Variants of a helical minibinder against a Bacteroidales DUF5675 protein

An isoleucine near the end of a target helix stood out in this site, offering a hydrophobic knob on a surface bordered by arginines. The target was a DUF5675 family protein from Bacteroidales, and the binder was a three-helix minibinder of 64 residues. All structures and binding effects described here were computed, not measured.

Target sequence: MQNNLNTLILVREEFYTDRTIGSILYRNRLYVRTLEPPYYPPENTLHNTANTAVPFAAYRLKFHDSPRHGLQKLYLCDVPHRSGILIHAGNTPADTLGCILTGIGFRNGRLTESRSALRQIEALARGIQITHREIFLYITR

Starting design: MTEEEKEVVRRFRAFIRELRKSGDLSEKKFKAINKELDKYVEALEKLPDYSDEFIEALLEILKE

In silico complex, binder last:
Amino acid sequence: MQNNLNTLILVREEFYTDRTIGSILYRNRLYVRTLEPPYYPPENTLHNTANTAVPFAAYRLKFHDSPRHGLQKLYLCDVPHRSGILIHAGNTPADTLGCILTGIGFRNGRLTESRSALRQIEALARGIQITHREIFLYITR
Amino acid sequence: MTEEEKEVVRRFRAFIRELRKSGDLSEKKFKAINKELDKYVEALEKLPDYSDEFIEALLEILKE
């Protein structure tokens, strides 16, 4: 059951033709910055390509073994018509292919300290798993 | 604790060991997190609200 104790909040802040910029928060504390592919509103029924930001919703997270990105990465469950949507390390829009990249900040349009930011979110998620069964990512603006 | 809860705790401990090994978590933070987790595990059955204290402690340690 989703609640504020088991939910990370991704707030999408800036929308560009080639990317979406946001932040992940937990209990009103900023944790990391995020980079996603461009977002297309649901009223645009011709979009739902693999290289677009996932729909606004709450997604259950699980830890998943990814051959490309490594073991026990955070995976968004039940994304409509899509699979393999992770929170993972990367710096630019081209690195994402629908996934959510993390960083401490931006330099020259690129995420910085992406691995460090990812480890923080993963540690938090595992801590939430100890105290709660499920972890959610609520994507909002 | 159920077997599922024990497994989640084991996975968390393994994860923070990996962070220490890779240099992503200082020895000081590693010890502090394990100490707080030990307190949570001991108290779990007697203090249902204790879980909030573990998450708050974890947040503070990680932020530092």

In the starting model, binder V8, F12, L37, Y40 and F54 surrounded that isoleucine, target I130. The binder's first and third helices lay against the target helix, while its D24, E56 and E60 paired with target R115, R27 and R29, respectively. Each round edited the reference, meaning the best design up to that point, and was judged against it.

Round 1 made the edit D24I in a binder loop, where the aspartate had formed a salt bridge with target R115 and rested against R119. Predicted binding was reduced. The variant could not be placed confidently on the target, but isoleucine cannot pair with a positive charge, so the missing salt bridge was a plausible cause.

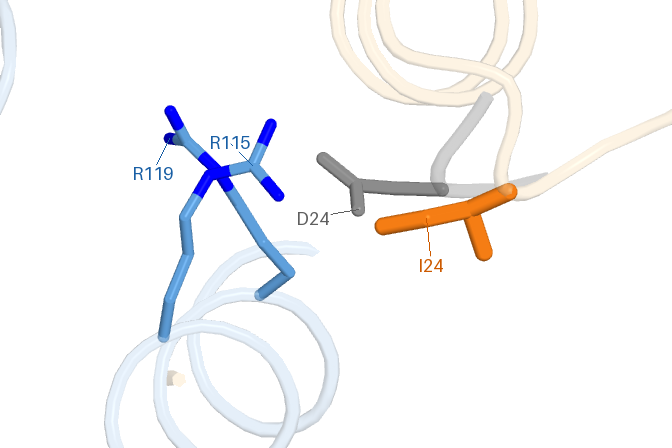
D24I near target R115 and R119, overlaid on the reference pose, with the old side chain gray, the new one orange and target residues blue. These views use one predicted model apiece and draw its polar contacts as dashes; some don't hold up in repeat predictions, and the text doesn't count them.

Round 2 tried L58T in the third helix, at a leucine that only grazed target A123 and G127. The result was a predicted loss, with no reliable model of the complex. Threonine is smaller, more polar and less suited to a helix than leucine, so it may have weakened the packing that supported the binding face.

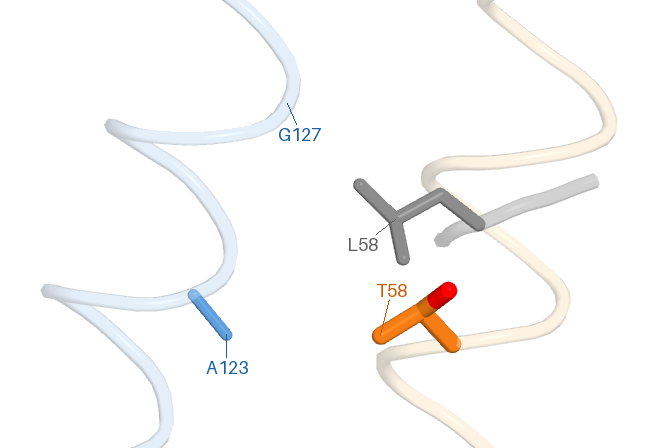
L58T beside target A123 and G127.

Round 3 combined L59K and L62S, further along the same helix. Binder L59 had lain against target Y26, Y31 and L124, and binder L62 against target A123. The pair was expected to hurt, and its placement was uncertain. Two polar side chains probably suited this hydrophobic patch poorly, although their separate effects were unknown.

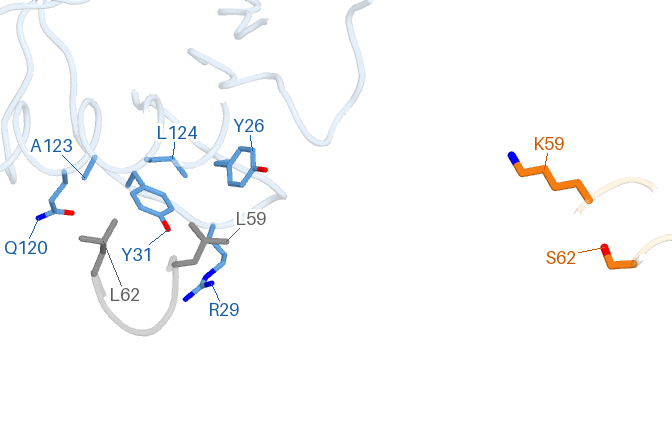
L59K and L62S overlaid on the reference pose, with target Y26, R29, Y31, Q120, A123 and L124.

Round 4 introduced S51K near the start of the third helix, where serine had touched target T131. Predicted binding was improved, and the variant became the reference. Lysine also touched T131, and elsewhere binder K63 no longer sat close to the like charge of target R29. The longer side chain may have covered T131 better, but the contacts did not settle the reason.

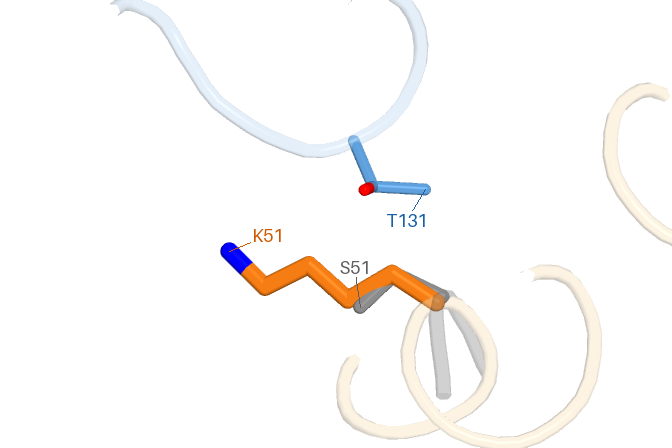
S51K next to target T131.

Round 5 paired F12H in the first helix with L58A in the third. Binder F12 had covered target R126, G127 and I130, and binder L58 had also met G127. A large predicted loss followed, and no dependable pose emerged. Glycine leaves a hollow on a helix surface that bulky partners can fill, so shrinking both residues may have left a gap. Neither edit was tested alone.

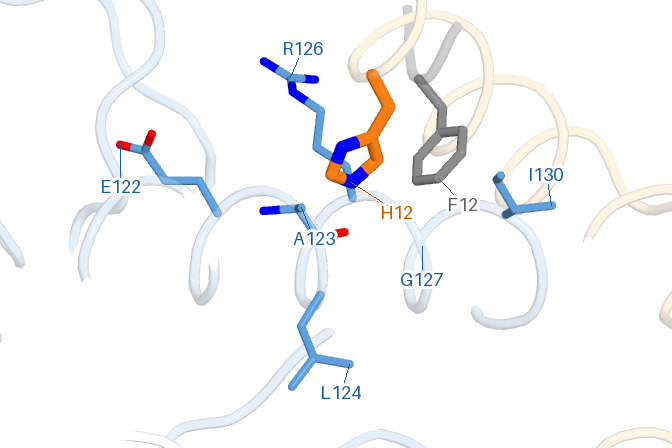
F12H overlaid on the reference pose, with target E122, A123, L124, R126, G127 and I130.

In round 6, K51F put an aromatic ring in place of the lysine touching target T131. This was predicted to diminish binding sharply. The binder's position was unresolved, but a broad, rigid ring may have been hard to accommodate where a small serine or flexible lysine had fitted.

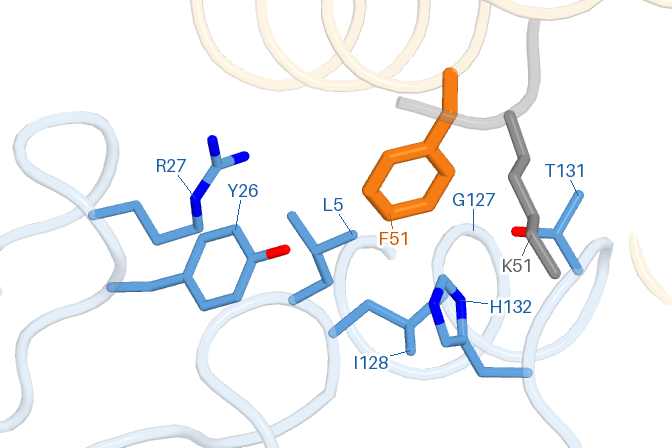
K51F among target L5, Y26, R27, G127, I128, T131 and H132.

Round 7 tested R11H in the first helix, at an arginine with only marginal contact to target R126. Predicted binding was reduced, and the complex could not be modelled with confidence. So slight a contact did not explain the result, though histidine's weaker tendency to form helices could have contributed.

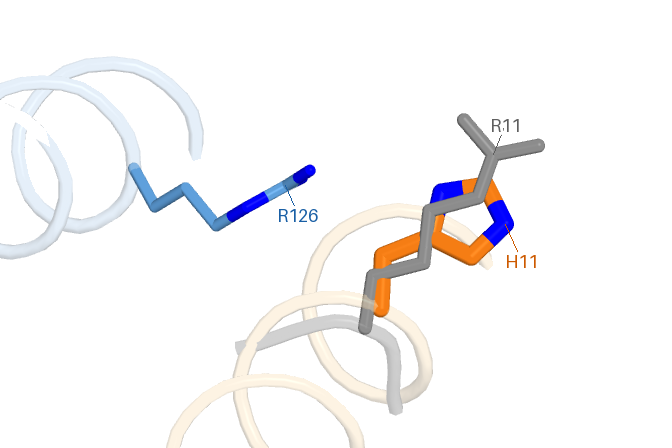
R11H near target R126.

Round 8 brought together D24V and K51L. In this reference, binder D24 rested on target R119 and binder K51 on target T131. The variant was far inferior by the score and had no trustworthy pose. Both edits exchanged a charge for a hydrophobic group, echoing the earlier losses at these positions, but the blame could not be divided between them.

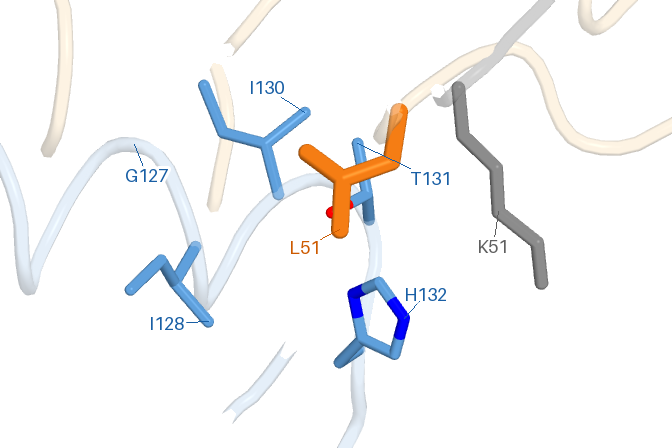
K51L overlaid on the reference pose, with target G127, I128, I130, T131 and H132.

Round 9 made V8L in the first helix, where valine had contacted target Q129 and I130. It gave a predicted gain and joined S51K in the reference. Leucine kept both contacts and also reached target R133, so its extra length probably helped. The gain came even though binder L37 and F54 lost contact with target I130, and binder K63 with target Y31.

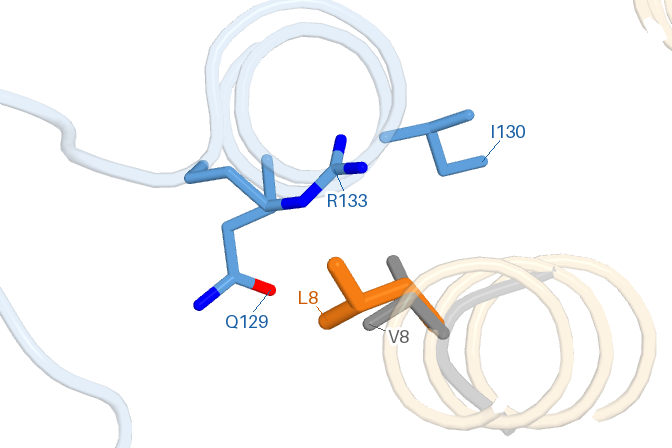
V8L with target Q129, I130 and R133.

Round 10 coupled E5I with K63R, near opposite ends of the binder chain. E5 had lain against target R133 and formed a salt bridge with it, while K63 was again close to target R29. Predicted binding was greatly reduced, leaving no clear bound arrangement. The edits removed an attractive charge pair and retained a potentially repulsive one, which may account for their joint effect.

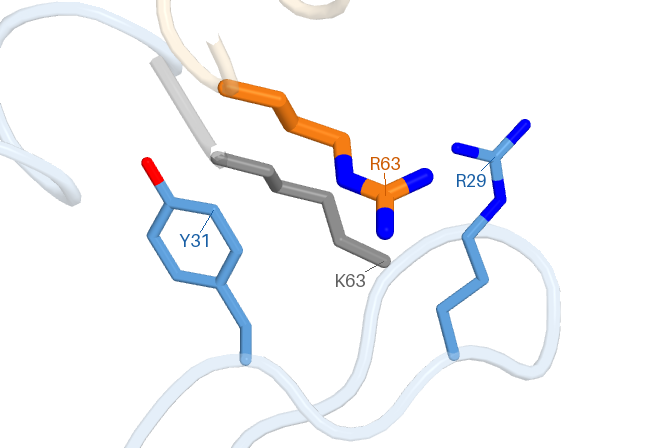
K63R overlaid on the reference pose, with target R29 and Y31.

Round 11 reversed a charge with E45K, at a binder loop position that had no consistent target contact. The predicted loss was large. No confident placement was obtained, and the contacts offered no explanation. Added positive charge might have been unfavorable near an arginine-rich site, or might have disturbed the binder's own fold.

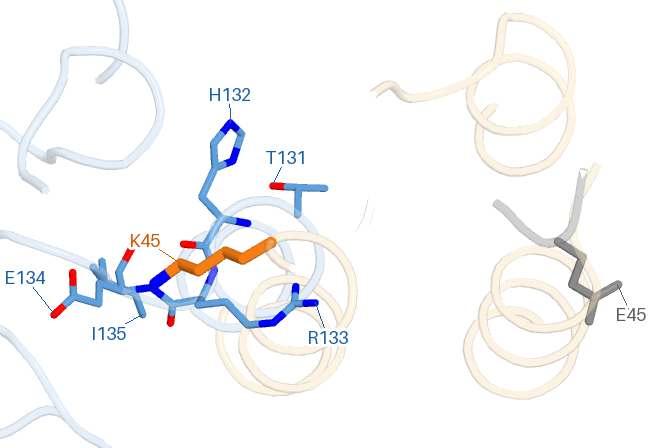
E45K overlaid on the reference pose, with target T131, H132, R133, E134 and I135.

Round 12 applied L8T to the leucine spanning target Q129, I130 and R133. The edit was expected to hurt. Threonine still touched Q129 and I130 but missed R133, and binder E5 lost both its packing and its salt bridge with that arginine. Binder L37 and F54 regained target I130 without making up the difference. Taken with the valine result, this suggested that reach toward R133 mattered.

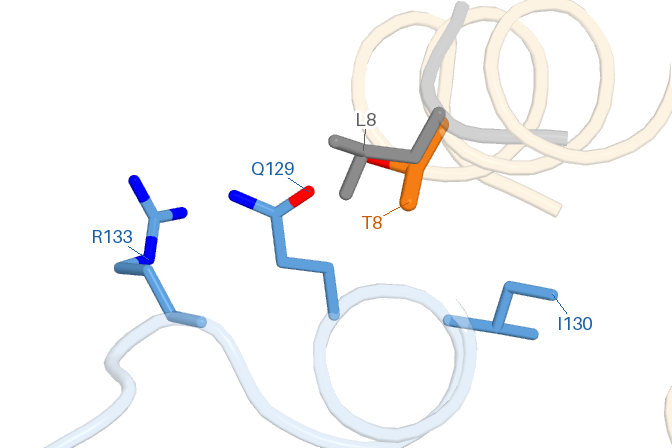
L8T with target Q129, I130 and R133.

In round 13, Y40F removed the hydroxyl from a second-helix tyrosine lying against target I130 and T131. The variant was inferior by the score. Phenylalanine kept both contacts, so they did not explain the loss. The hydroxyl may have suited a partly exposed position or supported the binder's own structure.

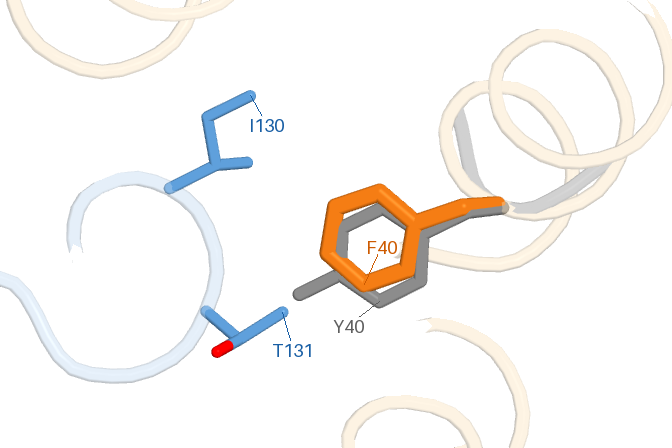
Y40F against target I130 and T131.

Round 14 tried E5D, shortening the first-helix glutamate that both leaned on target R133 and paired with its charge. Predicted binding was reduced. Aspartate preserved the salt bridge but lost the packing, which implied that glutamate's additional methylene contributed something beyond charge.

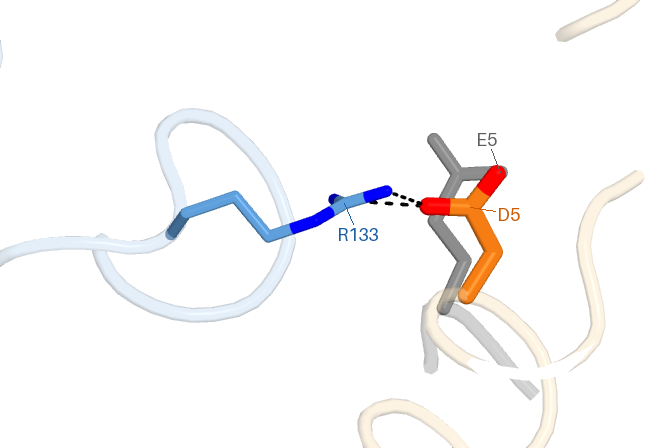
E5D beside target R133.

Round 15 changed two first-helix residues through F15R and L19Q. The phenylalanine had contacted target E122, A123 and R126, and the leucine target R119. Together the edits were predicted to diminish binding greatly, and the pose was indeterminate. The original residues probably covered the nonpolar stems of the target's charged side chains, and a new arginine could also have repelled R126. Their individual shares remained unknown.

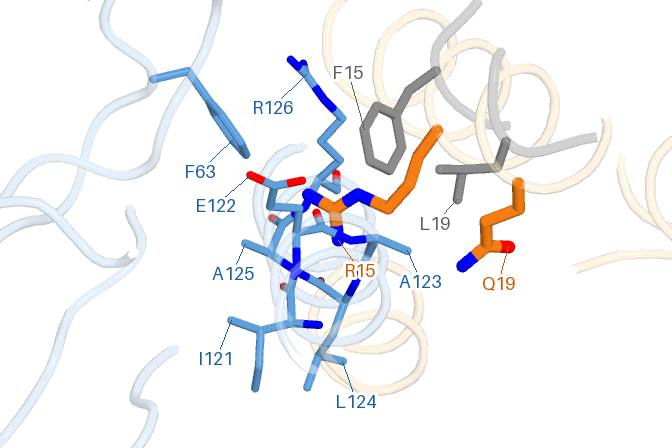
F15R and L19Q overlaid on the reference pose, with target F63, I121, E122, A123, L124, A125 and R126.

Round 16 made L44G and L47M in the loop between the binder's second and third helices, where neither leucine had steady contact with the target. Predicted binding was greatly improved, and both edits entered the reference. The new residues made no lasting target contact either, but binder F12 gained target A123 and binder F54 gained target G127. A more flexible loop may have let the helices settle against the target, though neither edit could be credited alone.

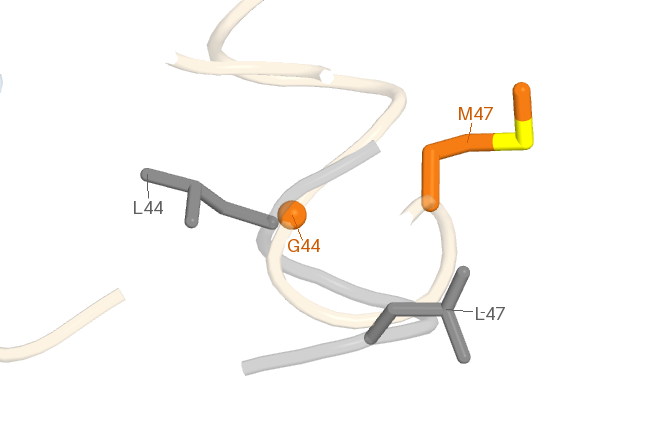
L44G and L47M, with no target residue near enough to be drawn.

Round 17 lengthened an acidic side chain in the third helix with D52E, where aspartate had formed a salt bridge with target R27. Predicted binding was essentially unchanged, and the reference kept D52. Glutamate made the same bridge, suggesting that this position tolerated either length.

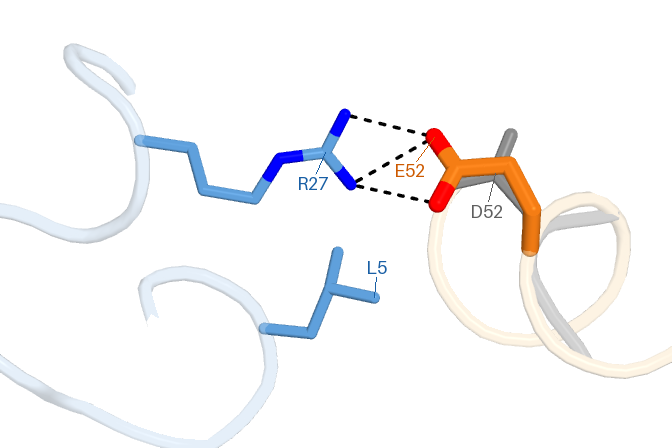
D52E near target L5 and R27.

Round 18 tested D24L, at a loop aspartate that by then had both packing contacts and salt bridges with target R115 and R119. The outcome was a predicted loss. Leucine still touched R115 and had a backbone hydrogen bond to R119, but both salt bridges were gone. Every variant with a hydrophobic residue here had scored lower, consistent with a preference for negative charge.

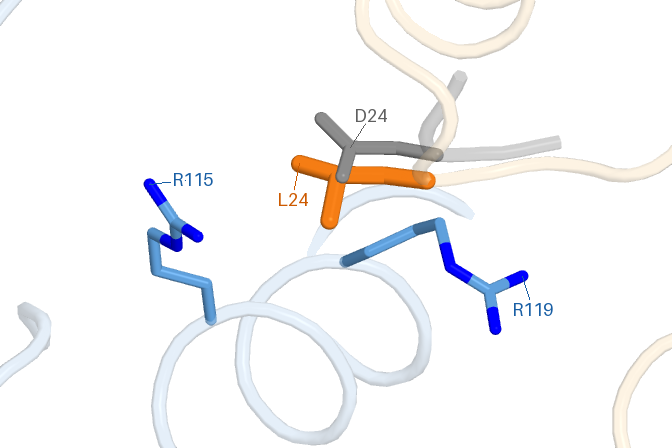
D24L with target R115 and R119.

The best design overall was the reference from round 16, carrying V8L, L44G, L47M and S51K. It was far superior to the start by the score, and its interface was predicted with confidence. In that model binder K51 formed a hydrogen bond to the backbone of target T131. Binder L8 touched only target Q129 and I130, while target R133 was held by binder E4 and E5.

Final design: MTEEEKELVRRFRAFIRELRKSGDLSEKKFKAINKELDKYVEAGEKMPDYKDEFIEALLEILKE

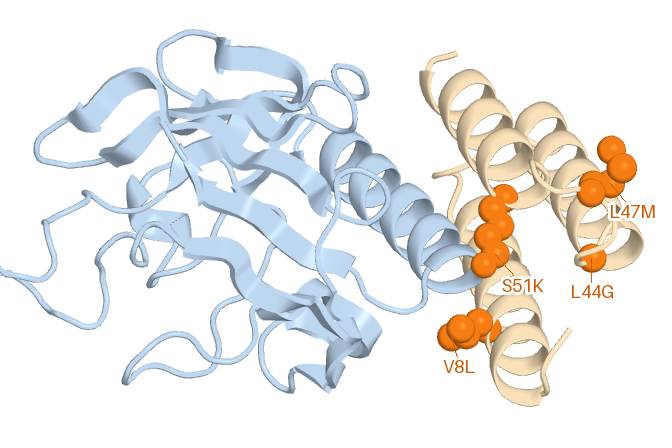
The whole final complex, with the target pale blue, the binder pale orange and side chains that differ from the start as orange spheres.

Overall, the predictions favored a hydrophobic face fitted around target A123, G127 and I130. Binder F12, F15, Y40 and F54 supplied aromatic rings, and L8, V9, L19, I55, L59 and L62 supplied aliphatic packing. Single edits supported leucine over valine or threonine at position 8, tyrosine over phenylalanine at 40, and leucine over threonine at 58. The evidence for positions 12, 15, 19, 59 and 62 came from modelled contacts and paired edits.

Around that face, the predictions favored acidic residues opposite the target's arginines: binder E4 and E5 at R133, D24 at R115 and R119, and D52, E56 and E60 at R27 and R29. Position 5 preferred the longer glutamate, whereas 52 accepted either acid. Lysine was the best residue tried at 51, and G44 with M47 was favored in the connecting loop. The changes to avoid, by these predictions, were smaller or polar residues in the hydrophobic face, hydrophobic residues at 24 or 51, histidine at 11 and lysine at 45.